# Mutating a minibinder against a helix-hairpin-helix protein

The target is the helix-hairpin-helix DNA-binding motif class 1 domain-containing protein from the TACK group.

Target sequence: MSEVKTSLLLYDWINEVPENDIVLRYDVGPGDIYALTQVAEWICHAASEIAKVVGFTAHAQRLSALVPRIKWGAKEELLELLQLEGVGRVRARTLYQRGYKGLKDVAEAKLADLIKLPKIGPRVAQKIIDQAQKLLKQSSGAGGI

Starting binder sequence: HLTPEELRESQARDERSTTGAVRLIVALAFEGEGDDAAELEEALFRLVRRVALSRVRREYAAQ

Every structure and outcome here is a model's prediction, not an experimental result.

## p.Val48Trp and p.Ala52Tyr

In the binder's second helix, Val48 rests against target Trp42 and Ile43, while Ala52 has no steady contact. The predicted outcome for target engagement is essentially no change. Trp48 touches only Trp42 and Tyr52 finds no partner, so the added bulk apparently buys nothing. The starting design remains the current lead.

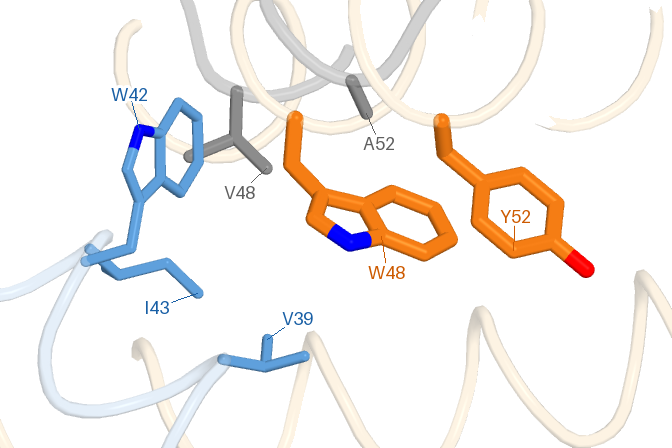
p.Val48Trp and p.Ala52Tyr near target Trp42 and Ile43, with old side chains gray, new ones orange and target residues blue. Here and below, any dashes link polar atoms that lie close in one sampled model; a bond that most other predictions lack is treated as absent in the text.

## p.Arg16Leu and p.Leu24Tyr

In the first helix, Arg16 touches target Ser2, and Leu24 lies against target Ser7, Leu10 and Tyr11. Compared with the current lead, this variant is predicted to reduce affinity. It cannot be placed reliably on the target. Tyrosine may crowd the leucine's site, but either mutation could be responsible.

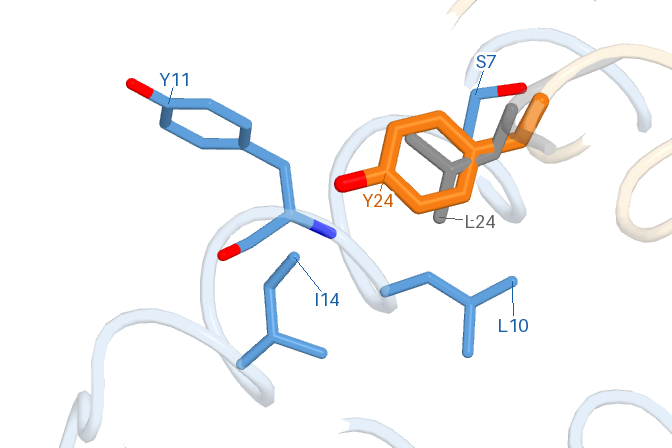
p.Leu24Tyr beside target Ser7, Leu10 and Tyr11.

## p.Gly20Tyr and p.Ala29Gln

These small first-helix residues make backbone hydrogen bonds, Gly20 to target Ser7 and Ala29 to target Arg62; Ala29 also touches target Leu63. In the model, the change seems to hurt. No dependable binding mode emerges, perhaps because such close approaches leave little room for larger side chains.

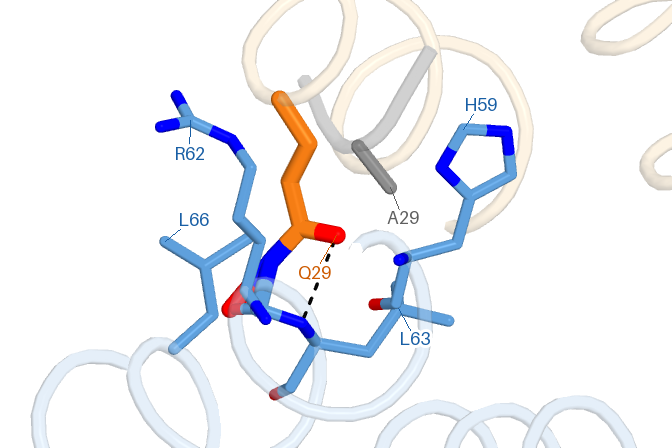
p.Ala29Gln near target Arg62 and Leu63.

## p.Arg13Glu and p.Ala52Glu

Neither Arg13, in the first helix, nor Ala52 contacts the target consistently. The takeaway is that predicted binding improves, and this variant becomes the current lead. Glu13 only grazes target Met1, and Glu52 has no stable partner. The shift toward negative charge may matter, but the contacts do not explain the gain.

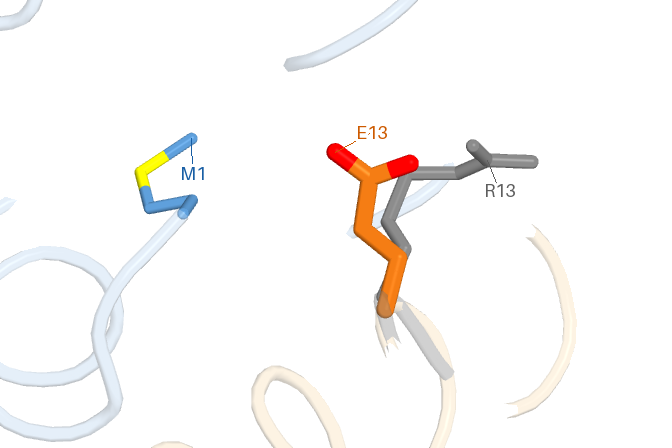
p.Arg13Glu near target Met1.

## p.Glu13Arg and p.Val22Ala

Glu13, which brushes target Met1, reverts to arginine, while first-helix Val22, which leans on target Ile43, is shortened. The pair appears to impair modelled binding severely, leaving no credible complex. Besides undoing part of the previous change, it plausibly removes useful hydrophobic contact with Ile43.

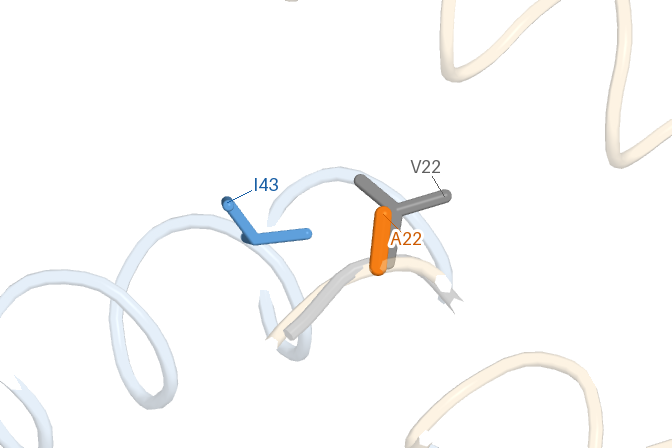
p.Val22Ala beside target Ile43.

## p.Ala21Val and p.Leu44Phe

Ala21 in the first helix faces target Ala40, and Leu44 in the second meets target Ala47 and Ile50. The predicted outcome is a large loss, and the binder's placement becomes uncertain. Branched valine may not fit where two alanines meet, although its effect cannot be separated from that of Phe44.

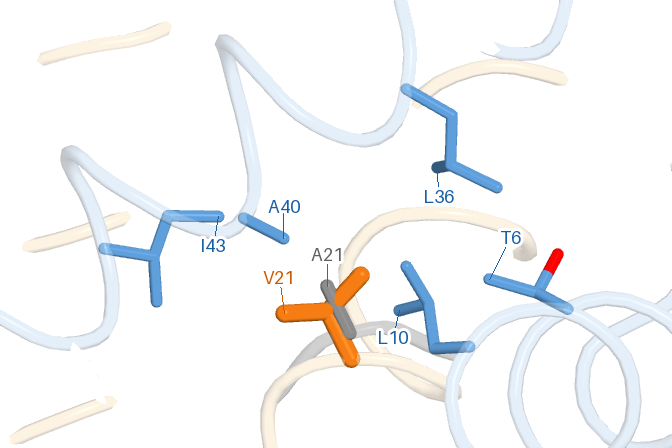
p.Ala21Val near target Leu36, Ala40 and Ile43.

## p.Thr19Lys, p.Val22Tyr and p.Asp36Ser

Thr19 and Val22 in the first helix touch target Glu3 and Ile43, respectively, and second-helix Asp36 touches target Phe56. Relative to the current lead, the variant is predicted to reduce affinity sharply. No reliable arrangement is found. Tyrosine may be too bulky beside Ile43, though all three mutations remain suspects.

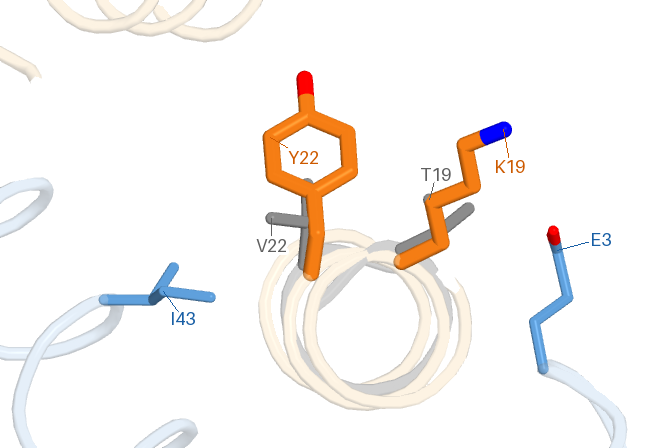
p.Thr19Lys and p.Val22Tyr near target Glu3 and Ile43.

## p.Ser17Asn, p.Val22Lys and p.Phe30Leu

Along the first helix, Ser17 skims target Thr6 and Leu36, Val22 meets target Ile43, and Phe30 lies against target Phe56 and His59. The change seems to hurt predicted binding, again without a trustworthy complex. Alanine, tyrosine and lysine at position 22 have each accompanied a loss, suggesting that Ile43 prefers a compact hydrophobic partner, although none is tested alone.

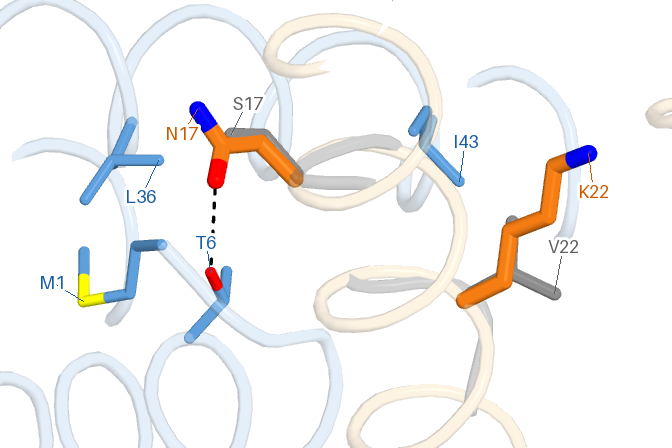
p.Ser17Asn and p.Val22Lys near target Thr6, Leu36 and Ile43.

## p.Phe30Ser and p.Leu40Gln

Phe30 contacts target Phe56 and His59, while second-helix Leu40 contacts target Ile50. Here the takeaway is that predicted binding improves greatly, making this the current lead.

Ser30 and Gln40 both hydrogen-bond to His59, whose ring can donate or accept such bonds, and Gln40 also lies against Phe56. Binder Ala43 and Leu44 gain contact with Phe56, and Leu44 trades target Ala47 for Ala51. Binder Ala21 and Asp36 lose their contacts. The gain plausibly comes from the second helix settling differently around Phe56.

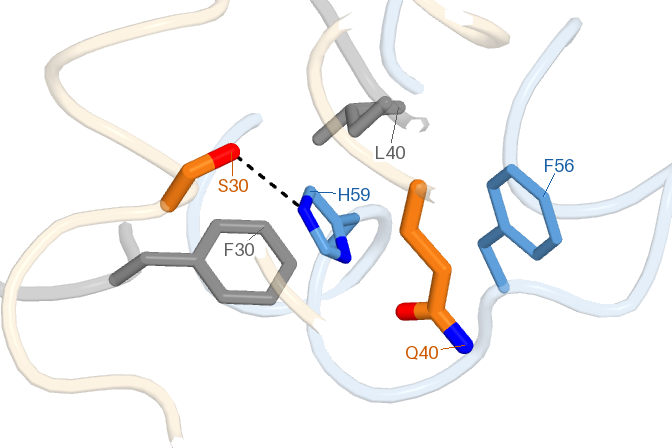
p.Leu40Gln and p.Phe30Ser beside target Phe56 and His59, with the old binder laid onto the new pose.

## p.Leu44Ile and p.Arg55Lys

Leu44 now sits against target Ala51, Phe56 and His59, and Arg55, farther along the second helix, touches target Trp42. Modelled binding appears to be badly impaired.

Both replacements keep those partners, and Ile44 adds target Ala47, but the binder shifts. Its Thr18 meets target Val39, Ala40 and Ile43, while Arg16 and Thr19 leave target Glu3 and Gly20 loses its bond to target Ser7. Isoleucine's branch near the backbone may force this movement.

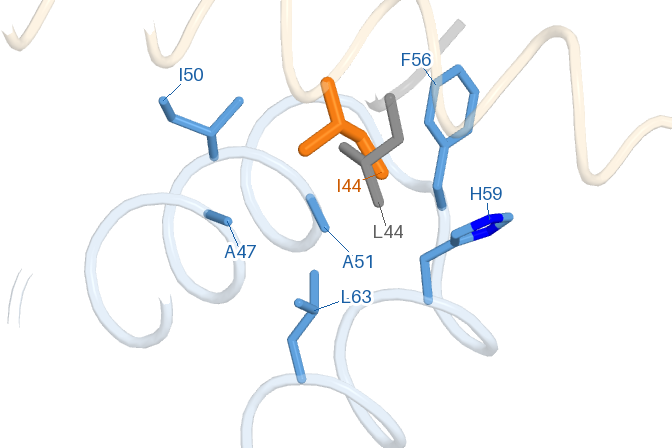
p.Leu44Ile among target Ala47, Ala51, Phe56 and His59.

## p.Arg16Leu and p.Glu33Leu

Arg16 contacts target Ser2 and Glu3, and Glu33, in the loop between the helices, forms a salt bridge with target Arg62. The computed outcome for engagement is a loss.

Leu16 moves to target Lys5, Thr6, Leu9, Val28, Asp32 and Leu36, while binder Ser17 takes over Ser2 and Glu3. Leu33 touches target Ala58, His59 and Arg62 without a salt bridge. Both variants carrying Leu16 fare worse, so leucine may suit this partly charged region poorly.

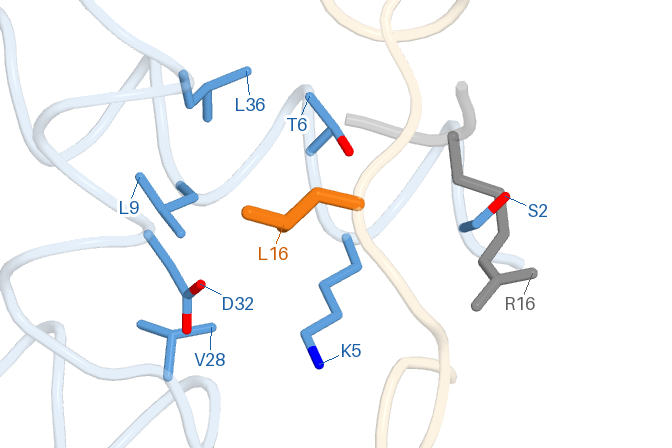
p.Arg16Leu near target Lys5, Thr6, Leu9 and Leu36, with the old binder laid onto the new pose.

## p.Ser30Phe, p.Glu33Ser and p.Glu52Ala

Ser30 hydrogen-bonds to target His59, and Glu33 pairs with target Arg62. Glu52 by now hydrogen-bonds to target Trp42 and touches target Ile43. Against the current lead, this variant is predicted to enhance affinity, and it takes over.

Phe30 rests on His59, Ser33 supplies the hydrogen bond, and Ala52 keeps Ile43. Binder Ser17 gains a backbone bond with target Met1, and Leu44 reaches target Ile50, although Gln40 leaves His59. Giving the histidine both an aromatic neighbor and a polar partner may outweigh the lost salt bridge.

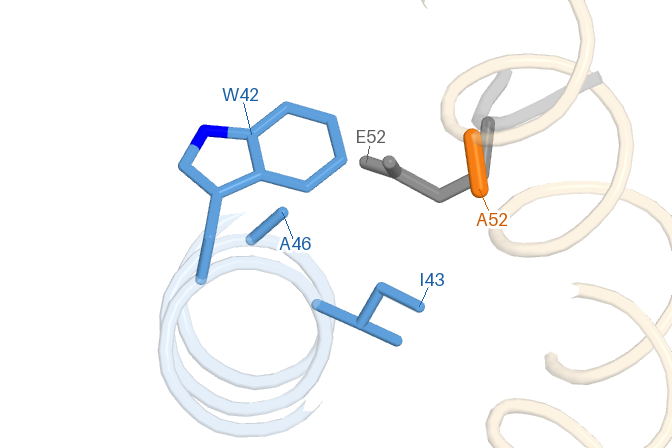
p.Glu52Ala near target Trp42 and Ile43.

## p.Ala29Phe and p.Ser33Tyr

Ala29 touches target Leu63 and bonds through its backbone to target Arg62, while Ser33 bonds to target His59. The change seems to hurt in the prediction. Phe29 spreads across target Ala51, Phe56, His59, Ala60 and Leu63, and Tyr33 leans on His59, but both hydrogen bonds disappear. As with glutamine, enlarging position 29 may prevent a close backbone approach.

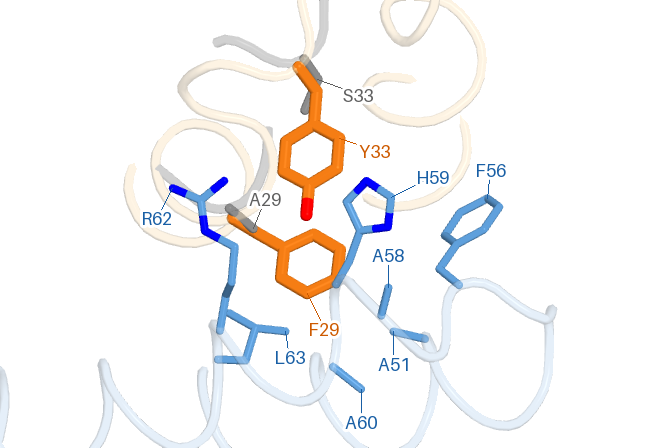
p.Ala29Phe and p.Ser33Tyr near target Phe56, His59, Arg62 and Leu63.

## p.Gly20Ser and p.Leu28Phe

Gly20 bonds to target Ser7, and first-helix Leu28 lies against target Tyr11 and Leu66. The takeaway is that predicted binding deteriorates.

Ser20 adds hydrogen bonds to target Glu3 and Ser7, and Phe28 exchanges Tyr11 for target Ile14. However, binder Ser17 loses its bond with target Met1, and Thr19 leaves Glu3. Even a small side chain at position 20 may displace its neighbors.

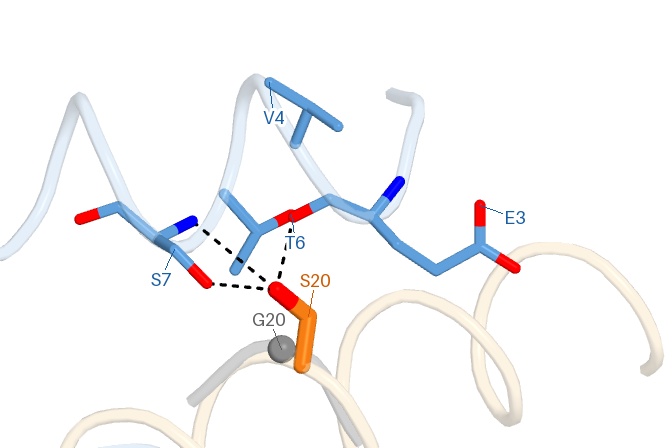
p.Gly20Ser beside target Glu3, Thr6 and Ser7.

## p.Leu28Tyr, p.Val51Ala and p.Arg55Lys

Leu28 contacts target Tyr11 and Leu66; in the second helix, Val51 touches target Ile50 and Arg55 touches target Trp42. Together the mutations appear to leave predicted binding about the same, and the current lead stays.

Tyr28 gives up Tyr11 but hydrogen-bonds to target Arg69 and, through its backbone, to target Arg62. Ala51 makes only glancing contact, so gains and losses may cancel. Lys55 keeps Trp42, and its tolerance here points toward Ile44 in the earlier loss.

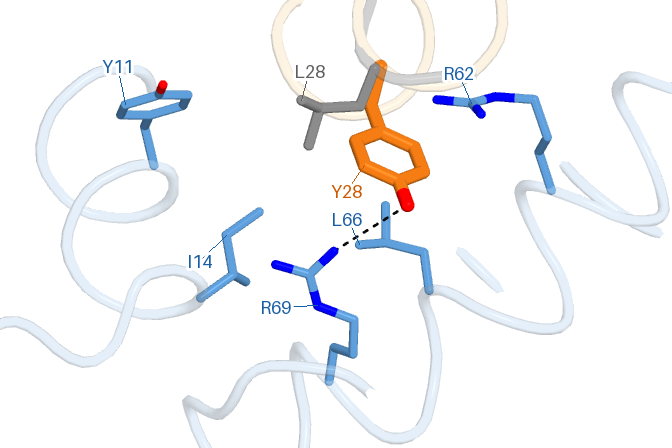
p.Leu28Tyr among target Tyr11, Arg62, Leu66 and Arg69.

## p.Gln40Trp and p.Val48Trp

Gln40 rests on target Phe56, and Val48 now meets target Ala47 and Ile50. The predicted outcome is a steep loss.

Trp40 covers Ala47, Ile50, Ala51 and Phe56 on the target, while Trp48 lies over its Val39, Trp42 and Ile43. Binder Leu44 loses Ile50, and Ser17 loses its bonds to target Met1 and Thr6. Trp48 is tolerated in the first variant, so Trp40, or the two rings together, probably unseats the second helix.

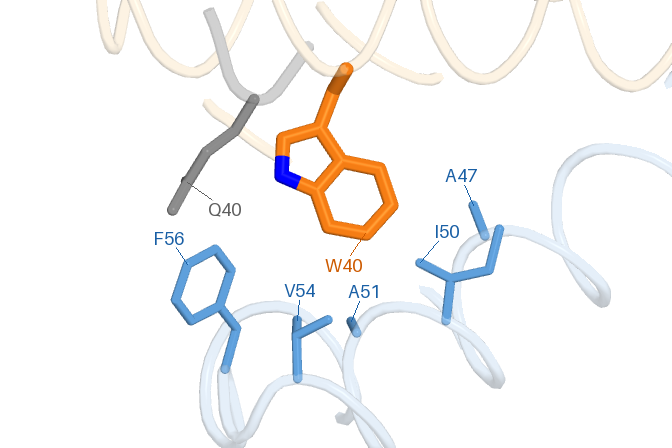
p.Gln40Trp near target Ile50, Ala51 and Phe56, with the old binder laid onto the new pose.

## p.Ile25Trp and p.Arg55Phe

First-helix Ile25 nestles among target Ala40, Ile43, Cys44 and Ile70, and Arg55 touches target Trp42. The variant is predicted to roughly preserve affinity, so the current lead is retained.

Trp25 keeps those partners, adds target Leu10 and Ile14, and hydrogen-bonds to the Ala40 backbone; Phe55 stays on Trp42. The pocket apparently accepts a large ring, but lost contacts, including binder Leu28 with target Tyr11, may offset the benefit.

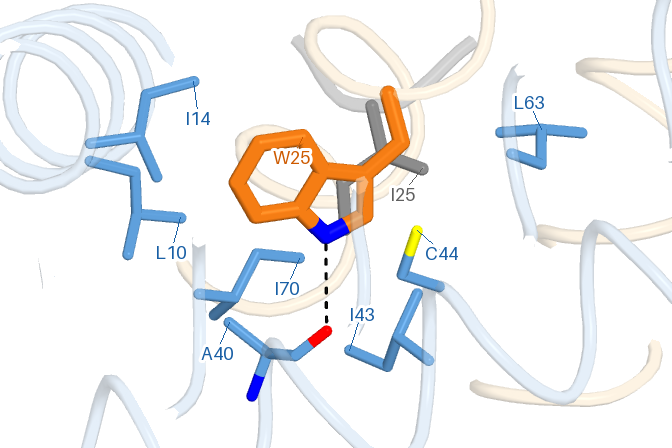
p.Ile25Trp among target Leu10, Ile14, Ala40, Cys44 and Ile70.

## p.Glu13Gly and p.Leu44Phe

Glu13 grazes target Met1, and Leu44 contacts target Ile50, Ala51 and Phe56. The change seems to do little to predicted binding and is not carried forward. Gly13 has no steady contact, while Phe44 adds target Ala47 and Leu63, and binder Val48 loses Ile50. Phenylalanine fits in this background, suggesting that the earlier loss owes more to Val21 or to the older arrangement.

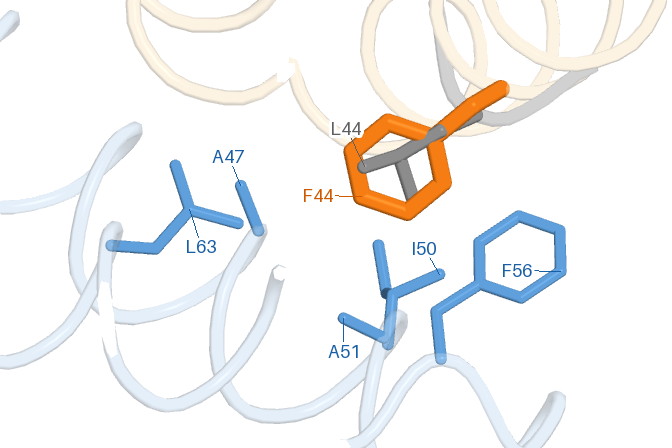
p.Leu44Phe among target Ala47, Ile50, Ala51, Phe56 and Leu63.

## The final design

The best design overall carries p.Arg13Glu, p.Glu33Ser and p.Leu40Gln, with Phe30 and Ala52 restored. It is predicted to bind far better than the start, through a confidently modelled interface.

Final binder sequence: HLTPEELRESQAEDERSTTGAVRLIVALAFEGSGDDAAEQEEALFRLVRRVALSRVRREYAAQ

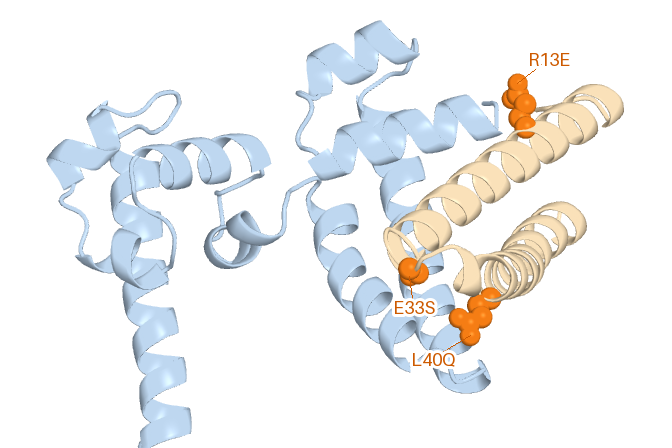
The final complex, with the target pale blue, the binder pale orange and side chains that differ from the start as orange spheres.

## What this target wants

The predictions favor a hydrophobic first-helix face: binder Val22 on target Ile43, Leu24 on target Leu10 and Tyr11, Ile25 among target Ala40, Cys44 and Ile70, and Leu28 on target Leu66. They favor small residues at binder positions 20, 21 and 29, with Gly20 and Ala29 bringing the backbone close to target Ser7 and Arg62.

Target His59 is best served by binder Phe30 and a hydrogen bond from Ser33. On the second helix, the predictions favor Gln40 against target Phe56, and leucine or phenylalanine at 44 beside target Ile50 and Ala51.

Since mutations come in groups, individual preferences remain inferences. The predictions discourage replacing Val22, enlarging the small positions, and placing leucine at 16, tryptophan at 40 or isoleucine at 44. Aromatic rings at 25 and 28 can be tolerated, but extra contact alone brings no predicted gain.